# Mutations in a minibinder against a Fis family transcriptional regulator

The target was a Fis family transcriptional regulator from Gammaproteobacteria.

Target sequence: MKKSDKKIEKTLREALTAVCDEALGTIKGFVWLTHLVNFDVFPQSLKIVCVFETDDEQKQALDAQQDVFLYDHIQAKLSAVNIKIKNIRSHVFFDSEETCQRLHGGKWEERFKRLSTLH

Starting minibinder sequence: MIKINIEEYGNIFKGKDGSYKLATPSGKLFELKYVKEGEQPFYRIMSKERLEKVIEDLKDDPDYELIIN

The two are predicted to dock like this:
Amino acid sequence: MKKSDKKIEKTLREALTAVCDEALGTIKGFVWLTHLVNFDVFPQSLKIVCVFETDDEQKQALDAQQDVFLYDHIQAKLSAVNIKIKNIRSHVFFDSEETCQRLHGGKWEERFKRLSTLH
Amino acid sequence: MIKINIEEYGNIFKGKDGSYKLATPSGKLFELKYVKEGEQPFYRIMSKERLEKVIEDLKDDPDYELIIN
């Protein structure tokens, strides 16, 4: 991992932690987030996964357009650190603990390996 | 074996070196770094309450080692 990649990784973690804090205070059922990235294809490869506790809470949040809150806040925090995303909606994904439990026995490292290979 | 390094994330302010620390109105946040040999690490960012559930679920699982910093 290159020195510049380590700096970008730290910058991503700090920016997305701020988004996580805002989402925890605003979106019912939101529980955590992560990012997946291949630094050889950055920022195009950046994926941000926003995780809800239940499928129902995920559905309710999307029905209430709280995905727009996440898009706007993620774009704002990334822009503030000069990470420019052309189409933020293509970089933000929604998931749940219930789905991961059902499909991967709750093993997020297994689920994220599948997500990294999907386009 | 997956090592999970757990670190508390503190208040945000700009330090002398230009770094930031997060002041969180939702309370303390925690970063879990998942490390497995031969694989790229990833990070989960969550509340204390979610962290406690993750620890309870994984503490007796031989596939994981929890390292609290």
């Amino acid at each position: 991992m290159k020195k510049s990649d380590k700096k970008i990784e730290k910058t991503l973690r700090e920016a997305l932690t701020a988004v996580c804090d805002e989402a925890l205070g605003t979106i019912k059922g939101f529980v955590w987030l992560t990012h997946l990235v291949n630094f050889d294809v950055f920022p195009q490869s950046l994926k941000i996964v926003c995780v809800f506790e239940t499928d129902d809470e995920q559905k309710q949040a999307l029905d209430a357009q709280q995905d727009v809150f996440l898009y706007d806040h993620i774009q704002a925090k990334l822009s503030a650190v000069n990470i420019k995303i052309k189409n933020i909606r293509s970089h933000v994904f929604f998931d749940s603990e219930e789905t991961c439990q059902r499909l991967h026995g709750g093993k997020w490292e297994e689920r994220f390996k599948r997500l990294s290979t999907l386009h | 074996m997956i090592k999970i390094n757990i670190e508390e994330y503190g208040n945000i302010f700009k330090g002398k070196d230009g770094s930031y620390k997060l002041a969180t109105p939702s309370g303390k946040l925690f970063e879990l770094k998942y490390v497995k040999e031969g694989e790229q690490p990833f990070y989960r960012i969550m509340s204390k309450e979610r962290l406690e559930k993750v620890i309870e679920d994984l503490k007796d699982d031989p596939d994981y080692e929890l390292i609290i910093n």

All structures and binding effects described here were inferred by computation, not observed in experiments.

## T24S/S26E

On the binder's second strand, T24 grazed target D21, while S26 hydrogen-bonded to it. Predicted affinity was essentially unchanged by T24S/S26E, so the starting design remained the reference, the best design so far and the basis for the next variant. Neither new residue held a steady target contact, suggesting that the hydrogen bonds to D21 were dispensable.

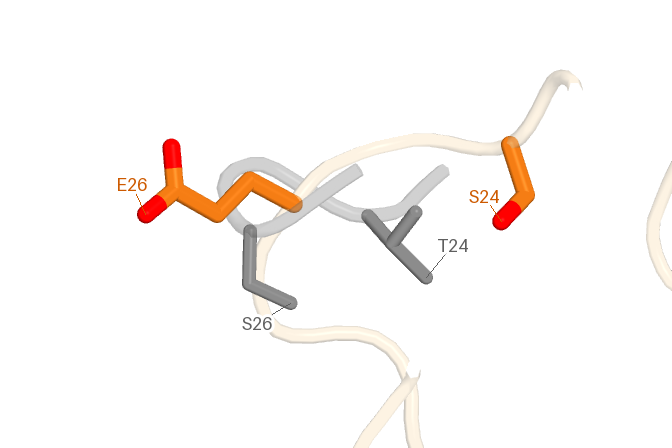
S26E and T24S, with the old binder overlaid on the new pose; old side chains are gray, new ones orange and target residues blue, though none is close enough to appear here. In every panel, a dashed line is a polar contact in that particular model; the text counts only contacts that most of the models share.

## L22M/S47M

Binder L22, on the second strand, had no steady target contact, and loop residue S47 only brushed target L24 and V31. The variant was predicted to bind more weakly. M47 packed against L24, but binder I45 lost its backbone hydrogen bond to target L33, and binder R50 left target W32 while gaining a salt bridge to E97. Disturbed strand pairing may have outweighed the added packing.

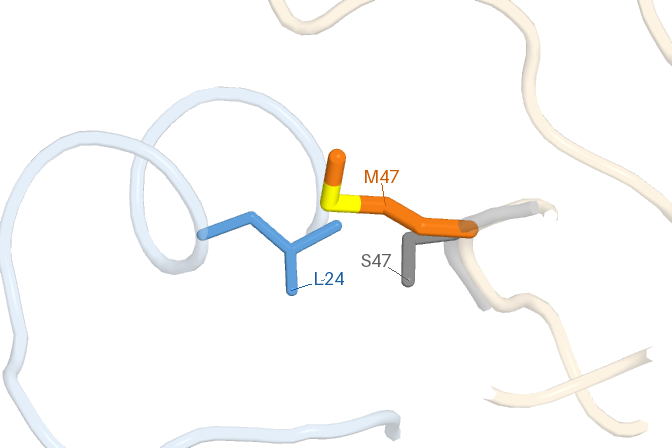
S47M beside target L24.

## L22I/S47H

The same binder positions, one without steady contacts and one skimming target L24 and V31, next received isoleucine and histidine. Predicted affinity decreased. H47 packed on L24, while binder P25 and S26 lost their contacts with target D21. Both larger residues at 47 thus accompanied losses elsewhere, possibly by shifting the binder, although position 22 changed each time too.

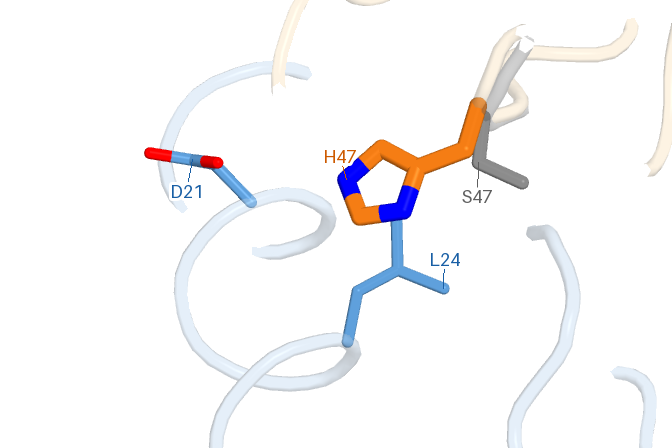
S47H with target D21 and L24.

## L22T/I45W

Alongside L22T at the noncontacting position, I45W altered a residue on the binder's fourth strand that packed on target T17 and C20 and paired with the L33 backbone. Predicted binding stayed about level, and the reference was kept. W45 preserved the backbone bond and spread across target R13, L16, T17 and L33 to H35. However, binder Y43 and R50 lost packing on target E9 and W32, respectively, which perhaps offset the gain.

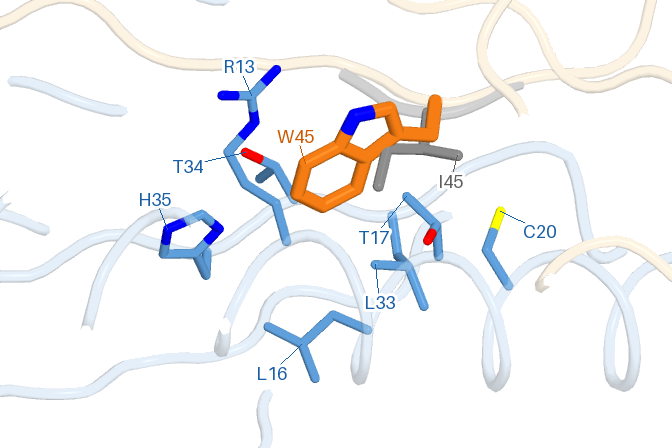
I45W among target R13, L16, T17, C20, L33, T34 and H35.

## K21Y/R44A

Binder K21, on the second strand, made no steady target contact; R44, on the fourth, packed on target W32 and formed a salt bridge with E97. K21Y/R44A was predicted to strengthen binding and became the reference. Y21 packed against and hydrogen-bonded to target E109, while A44 retained the W32 contact without the salt bridge. Binder L29 also gained packing on target T17 and C20, and S26 now hydrogen-bonded to T17. The tyrosine's reach and the alanine's compactness could each have helped.

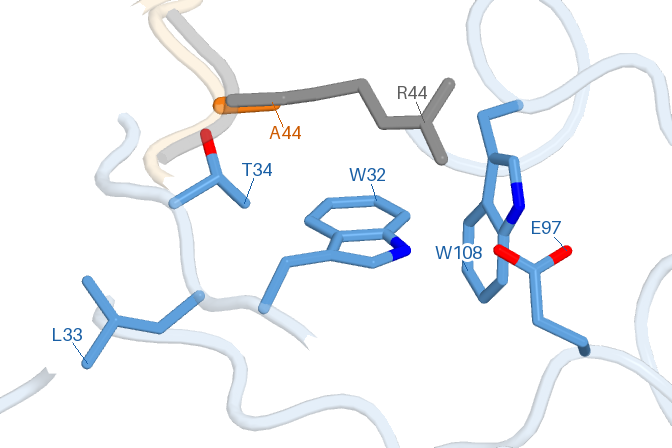
R44A with target W32, L33, T34, E97 and W108.

## L29S/P41V

L29, on the binder's third strand, lay against the target helix at T17, C20, D21 and L24, whereas loop residue P41 scarcely met target L36. The predicted effect was strongly negative. S29 offered only a hydrogen bond to D21, V41 packed on target E109, and binder Y21 lost its hydrogen bond to E109. Serine probably left the helix's nonpolar patch uncovered, and removing proline may have loosened the loop.

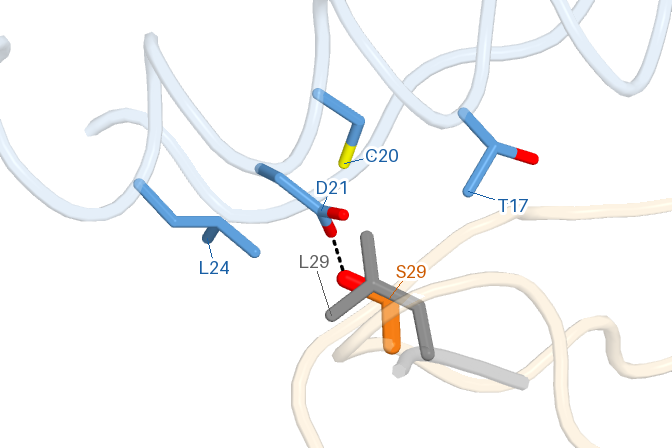
L29S facing target T17, C20, D21 and L24.

## E31D/Y34I

Also on the binder's third strand, E31 packed and formed a salt bridge with target R13, and Y34 rested on target E109. This pair of mutations was predicted to diminish binding sharply. The shorter D31 kept the salt bridge but not the packing, and I34 hardly reached E109. Binder Y21 lost its hydrogen bond to E109, and binder D17 approached that like charge, suggesting a poorer fit around the glutamate.

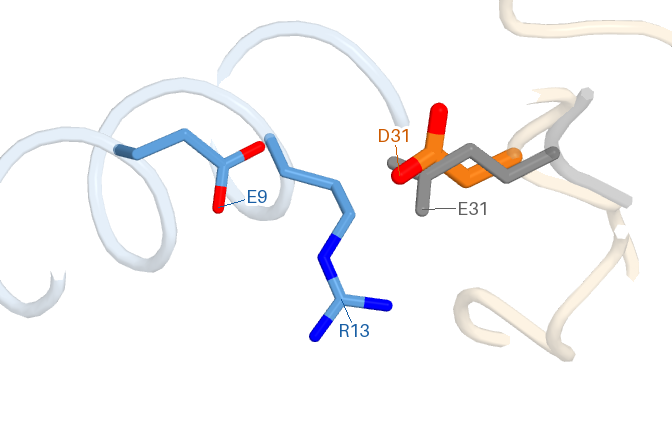
E31D near target E9 and R13.

## Y34D/A44V

Binder Y34 packed on target E109, and A44 on target W32. With Y34D/A44V, predicted affinity fell steeply. No reliable pose emerged, so the new contacts were unknown. Aspartate could have repelled E109, or branched valine could have crowded the paired strands.

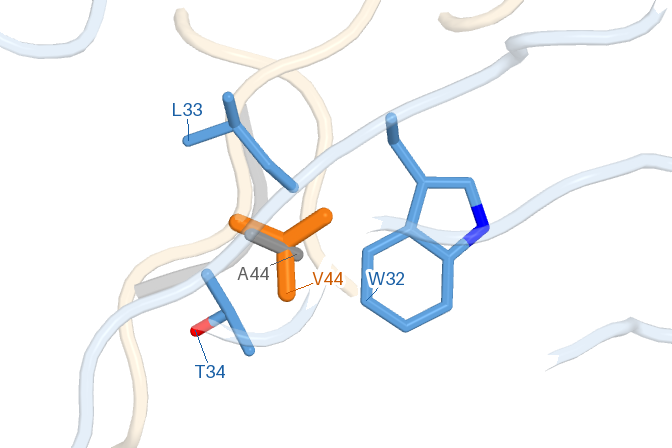
A44V beside target W32, L33 and T34.

## Y43A/R50E

Y43, on the binder's fourth strand, packed on target E9 and H35 and made a backbone hydrogen bond to T34. R50, in the binder's helix, lay on target V31 and W32 and formed a salt bridge with E53. The variant was predicted to bind far more weakly, and its placement was uncertain. Losing the aromatic ring and putting a negative charge opposite E53 were both plausible causes.

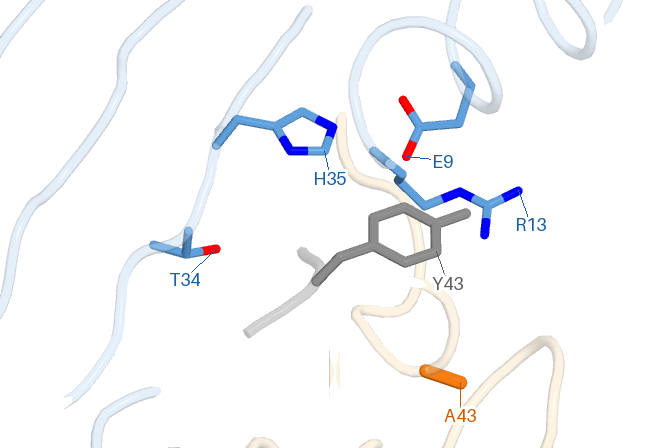
Y43A, overlaid on the reference pose, with target E9, R13, T34 and H35.

## L29M/F42L

Binder L29 covered target T17, C20, D21 and L24, while F42, on the fourth strand, contacted target L36, E109 and F112. The mutations were predicted to weaken binding. M29 retained only T17, and L42 no longer reached L36. Both side chains remained hydrophobic, so shape probably mattered as well as polarity.

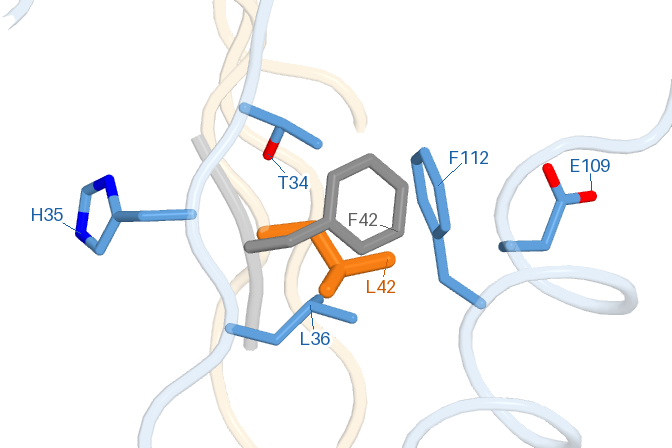
F42L with target T34, H35, L36, E109 and F112.

## S26Y/F42Y

In the reference, binder S26 hydrogen-bonded to target T17, and F42 sat against target L36, E109 and F112. Placing tyrosine at both positions was predicted to boost binding, and this variant became the reference. Y26 lay along the target helix at R13, E14 and T17. Y42 kept the phenylalanine's packing and added a hydrogen bond to the E109 backbone, while binder Y64 also gained one to E109. Broader helix coverage and the added hydroxyl at 42 may both have contributed, but neither was tested alone.

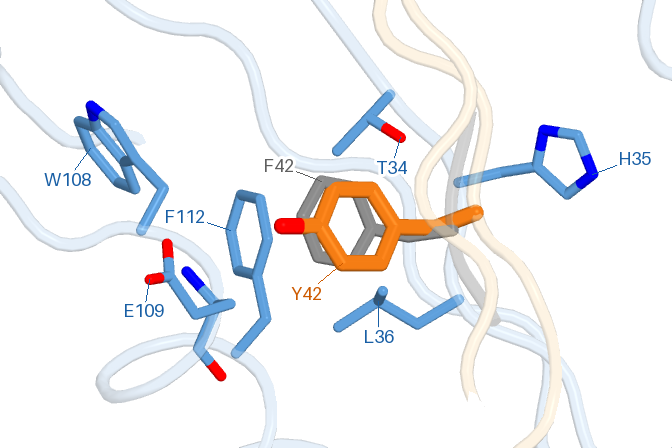
F42Y with target T34, H35, L36, W108, E109 and F112.

## E31R/Y34A

Binder E31 formed a salt bridge with target R13, and Y34 packed on target E109. Predicted affinity decreased greatly with E31R/Y34A. Neither replacement held a steady target contact; binder Y21 also lost its packing on E109, and Y42 its hydrogen bond. Charge reversal opposite R13 and removal of a ring beside E109 probably compromised separate parts of the interface.

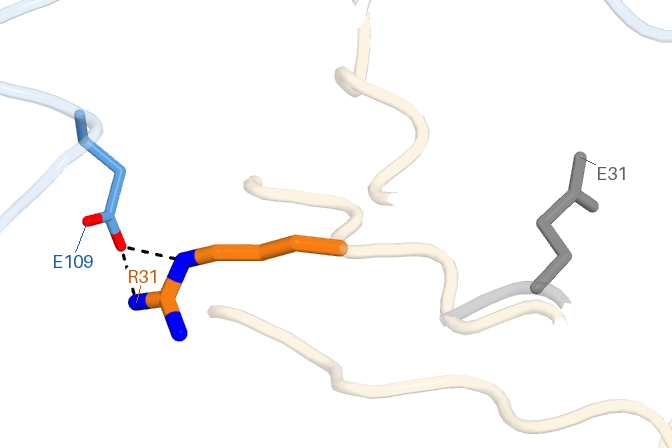
E31R, with the old binder overlaid on the new pose and target E109 drawn.

## E31D/A44L

This variant shortened binder E31, the partner of target R13, and enlarged A44, which rested on target W32. A large negative effect on binding was predicted. D31 kept the salt bridge and L44 touched both W32 and F112, yet binder Y21 stopped packing on target E109 and Y42 lost its hydrogen bond there. Leucine may have wedged the surfaces apart, although E31D had also appeared in an earlier unfavorable variant.

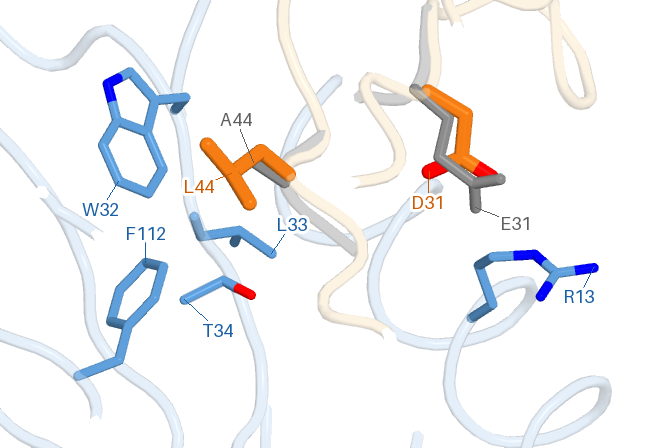
A44L and E31D with target R13, W32, L33, T34 and F112.

## Y26G/M46F

Binder Y26 covered target R13, E14 and T17, and M46, on the fourth strand, packed on target W32. Y26G/M46F was predicted to weaken binding severely. The complex could not be modelled with confidence. Glycine would remove the helix packing and might destabilize its strand, while a rigid phenylalanine might fit poorly against W32.

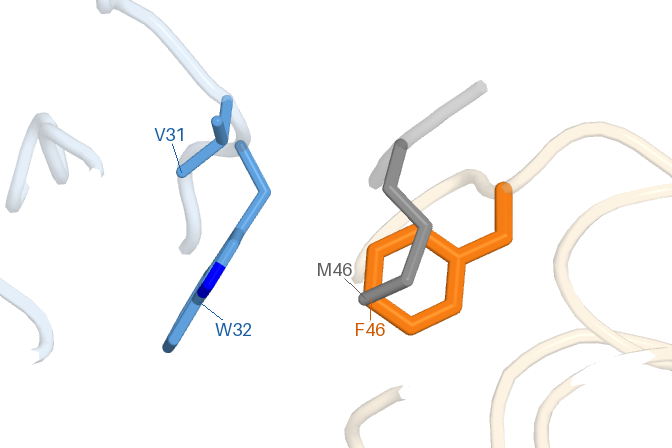
M46F, overlaid on the reference pose, beside target V31 and W32.

## Q40F/M46I

Binder loop residue Q40 lightly touched target V37, N38 and F39, while M46 lay on target W32. Much weaker binding was predicted for Q40F/M46I, again without a dependable pose. Both replacements of M46 had now fared badly, hinting that W32 suited a flexible, unbranched neighbor, though each came with another mutation.

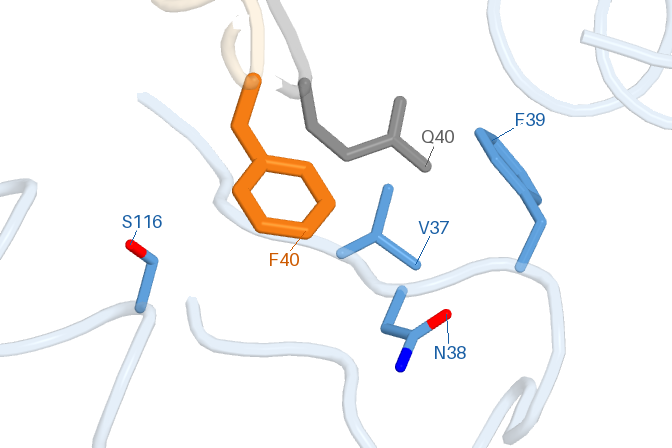
Q40F near target V37, N38, F39 and S116.

## L29Y/Q40E

Binder L29 packed on target T17, C20, D21 and L24, and Q40 skirted the target loop from V37 to F39. Predicted affinity dropped markedly. Y29 hydrogen-bonded to D21 but lost C20, E40 packed on N38, and binder Y42 lost its hydrogen bond to target E109. Every replacement of L29 had given up C20, suggesting that leucine fitted this patch particularly well, although the contacts did not fully explain so large a decline.

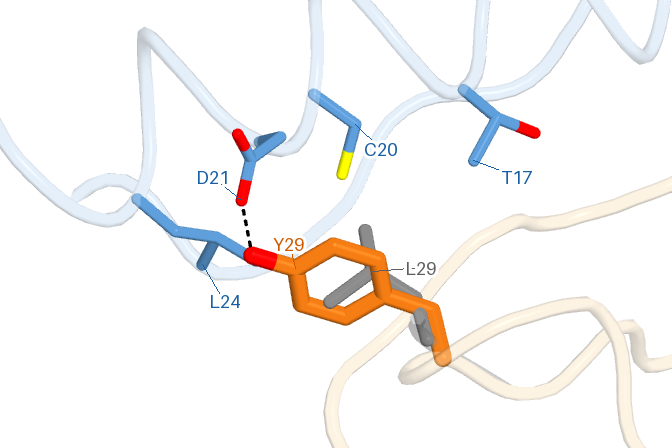
L29Y against target T17, C20, D21 and L24.

## The final design

The best design overall carried K21Y/S26Y/F42Y/R44A. It was predicted to bind far more tightly than the starting design, with a confidently modelled interface.

Final minibinder sequence: MIKINIEEYGNIFKGKDGSYYLATPYGKLFELKYVKEGEQPYYAIMSKERLEKVIEDLKDDPDYELIIN

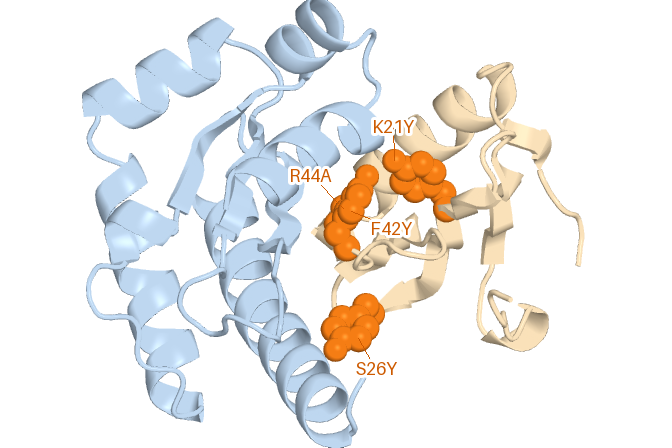
The whole final complex, with the target pale blue, the binder pale orange and side chains differing from the start as orange spheres.

## What the target wants from a binder

The predictions favored a binder strand paired with the target's, through backbone hydrogen bonds from binder Y43 and I45 to target T34 and L33. Against target W32, they favored a small alanine at binder position 44, a flexible methionine at 46 and arginine at 50, which also paired with target E53.

Along the target helix, the preferred binder residues were tyrosine at 26, leucine at 29 to cover C20 and L24, and glutamate at 31 opposite R13. Around target E109, the models favored tyrosines at binder positions 21, 34 and 42, combining ring packing with hydrogen bonds from 21 and 42. Binder salt bridges completed the rim: K28 with target D21, E39 with K113, and D61 and D63 with K107.

Because mutations came in pairs, individual preferences remained inferences. The predictions argued against bulkier hydrophobic residues at binder position 44, larger residues at 47, removing the rings at 34, 42 or 43, replacing L29 or M46, shortening E31, and reversing the charges at 31 or 50. Extra contacts brought no predicted benefit when they came at the expense of the strand pairing or the tyrosine interactions around target E109.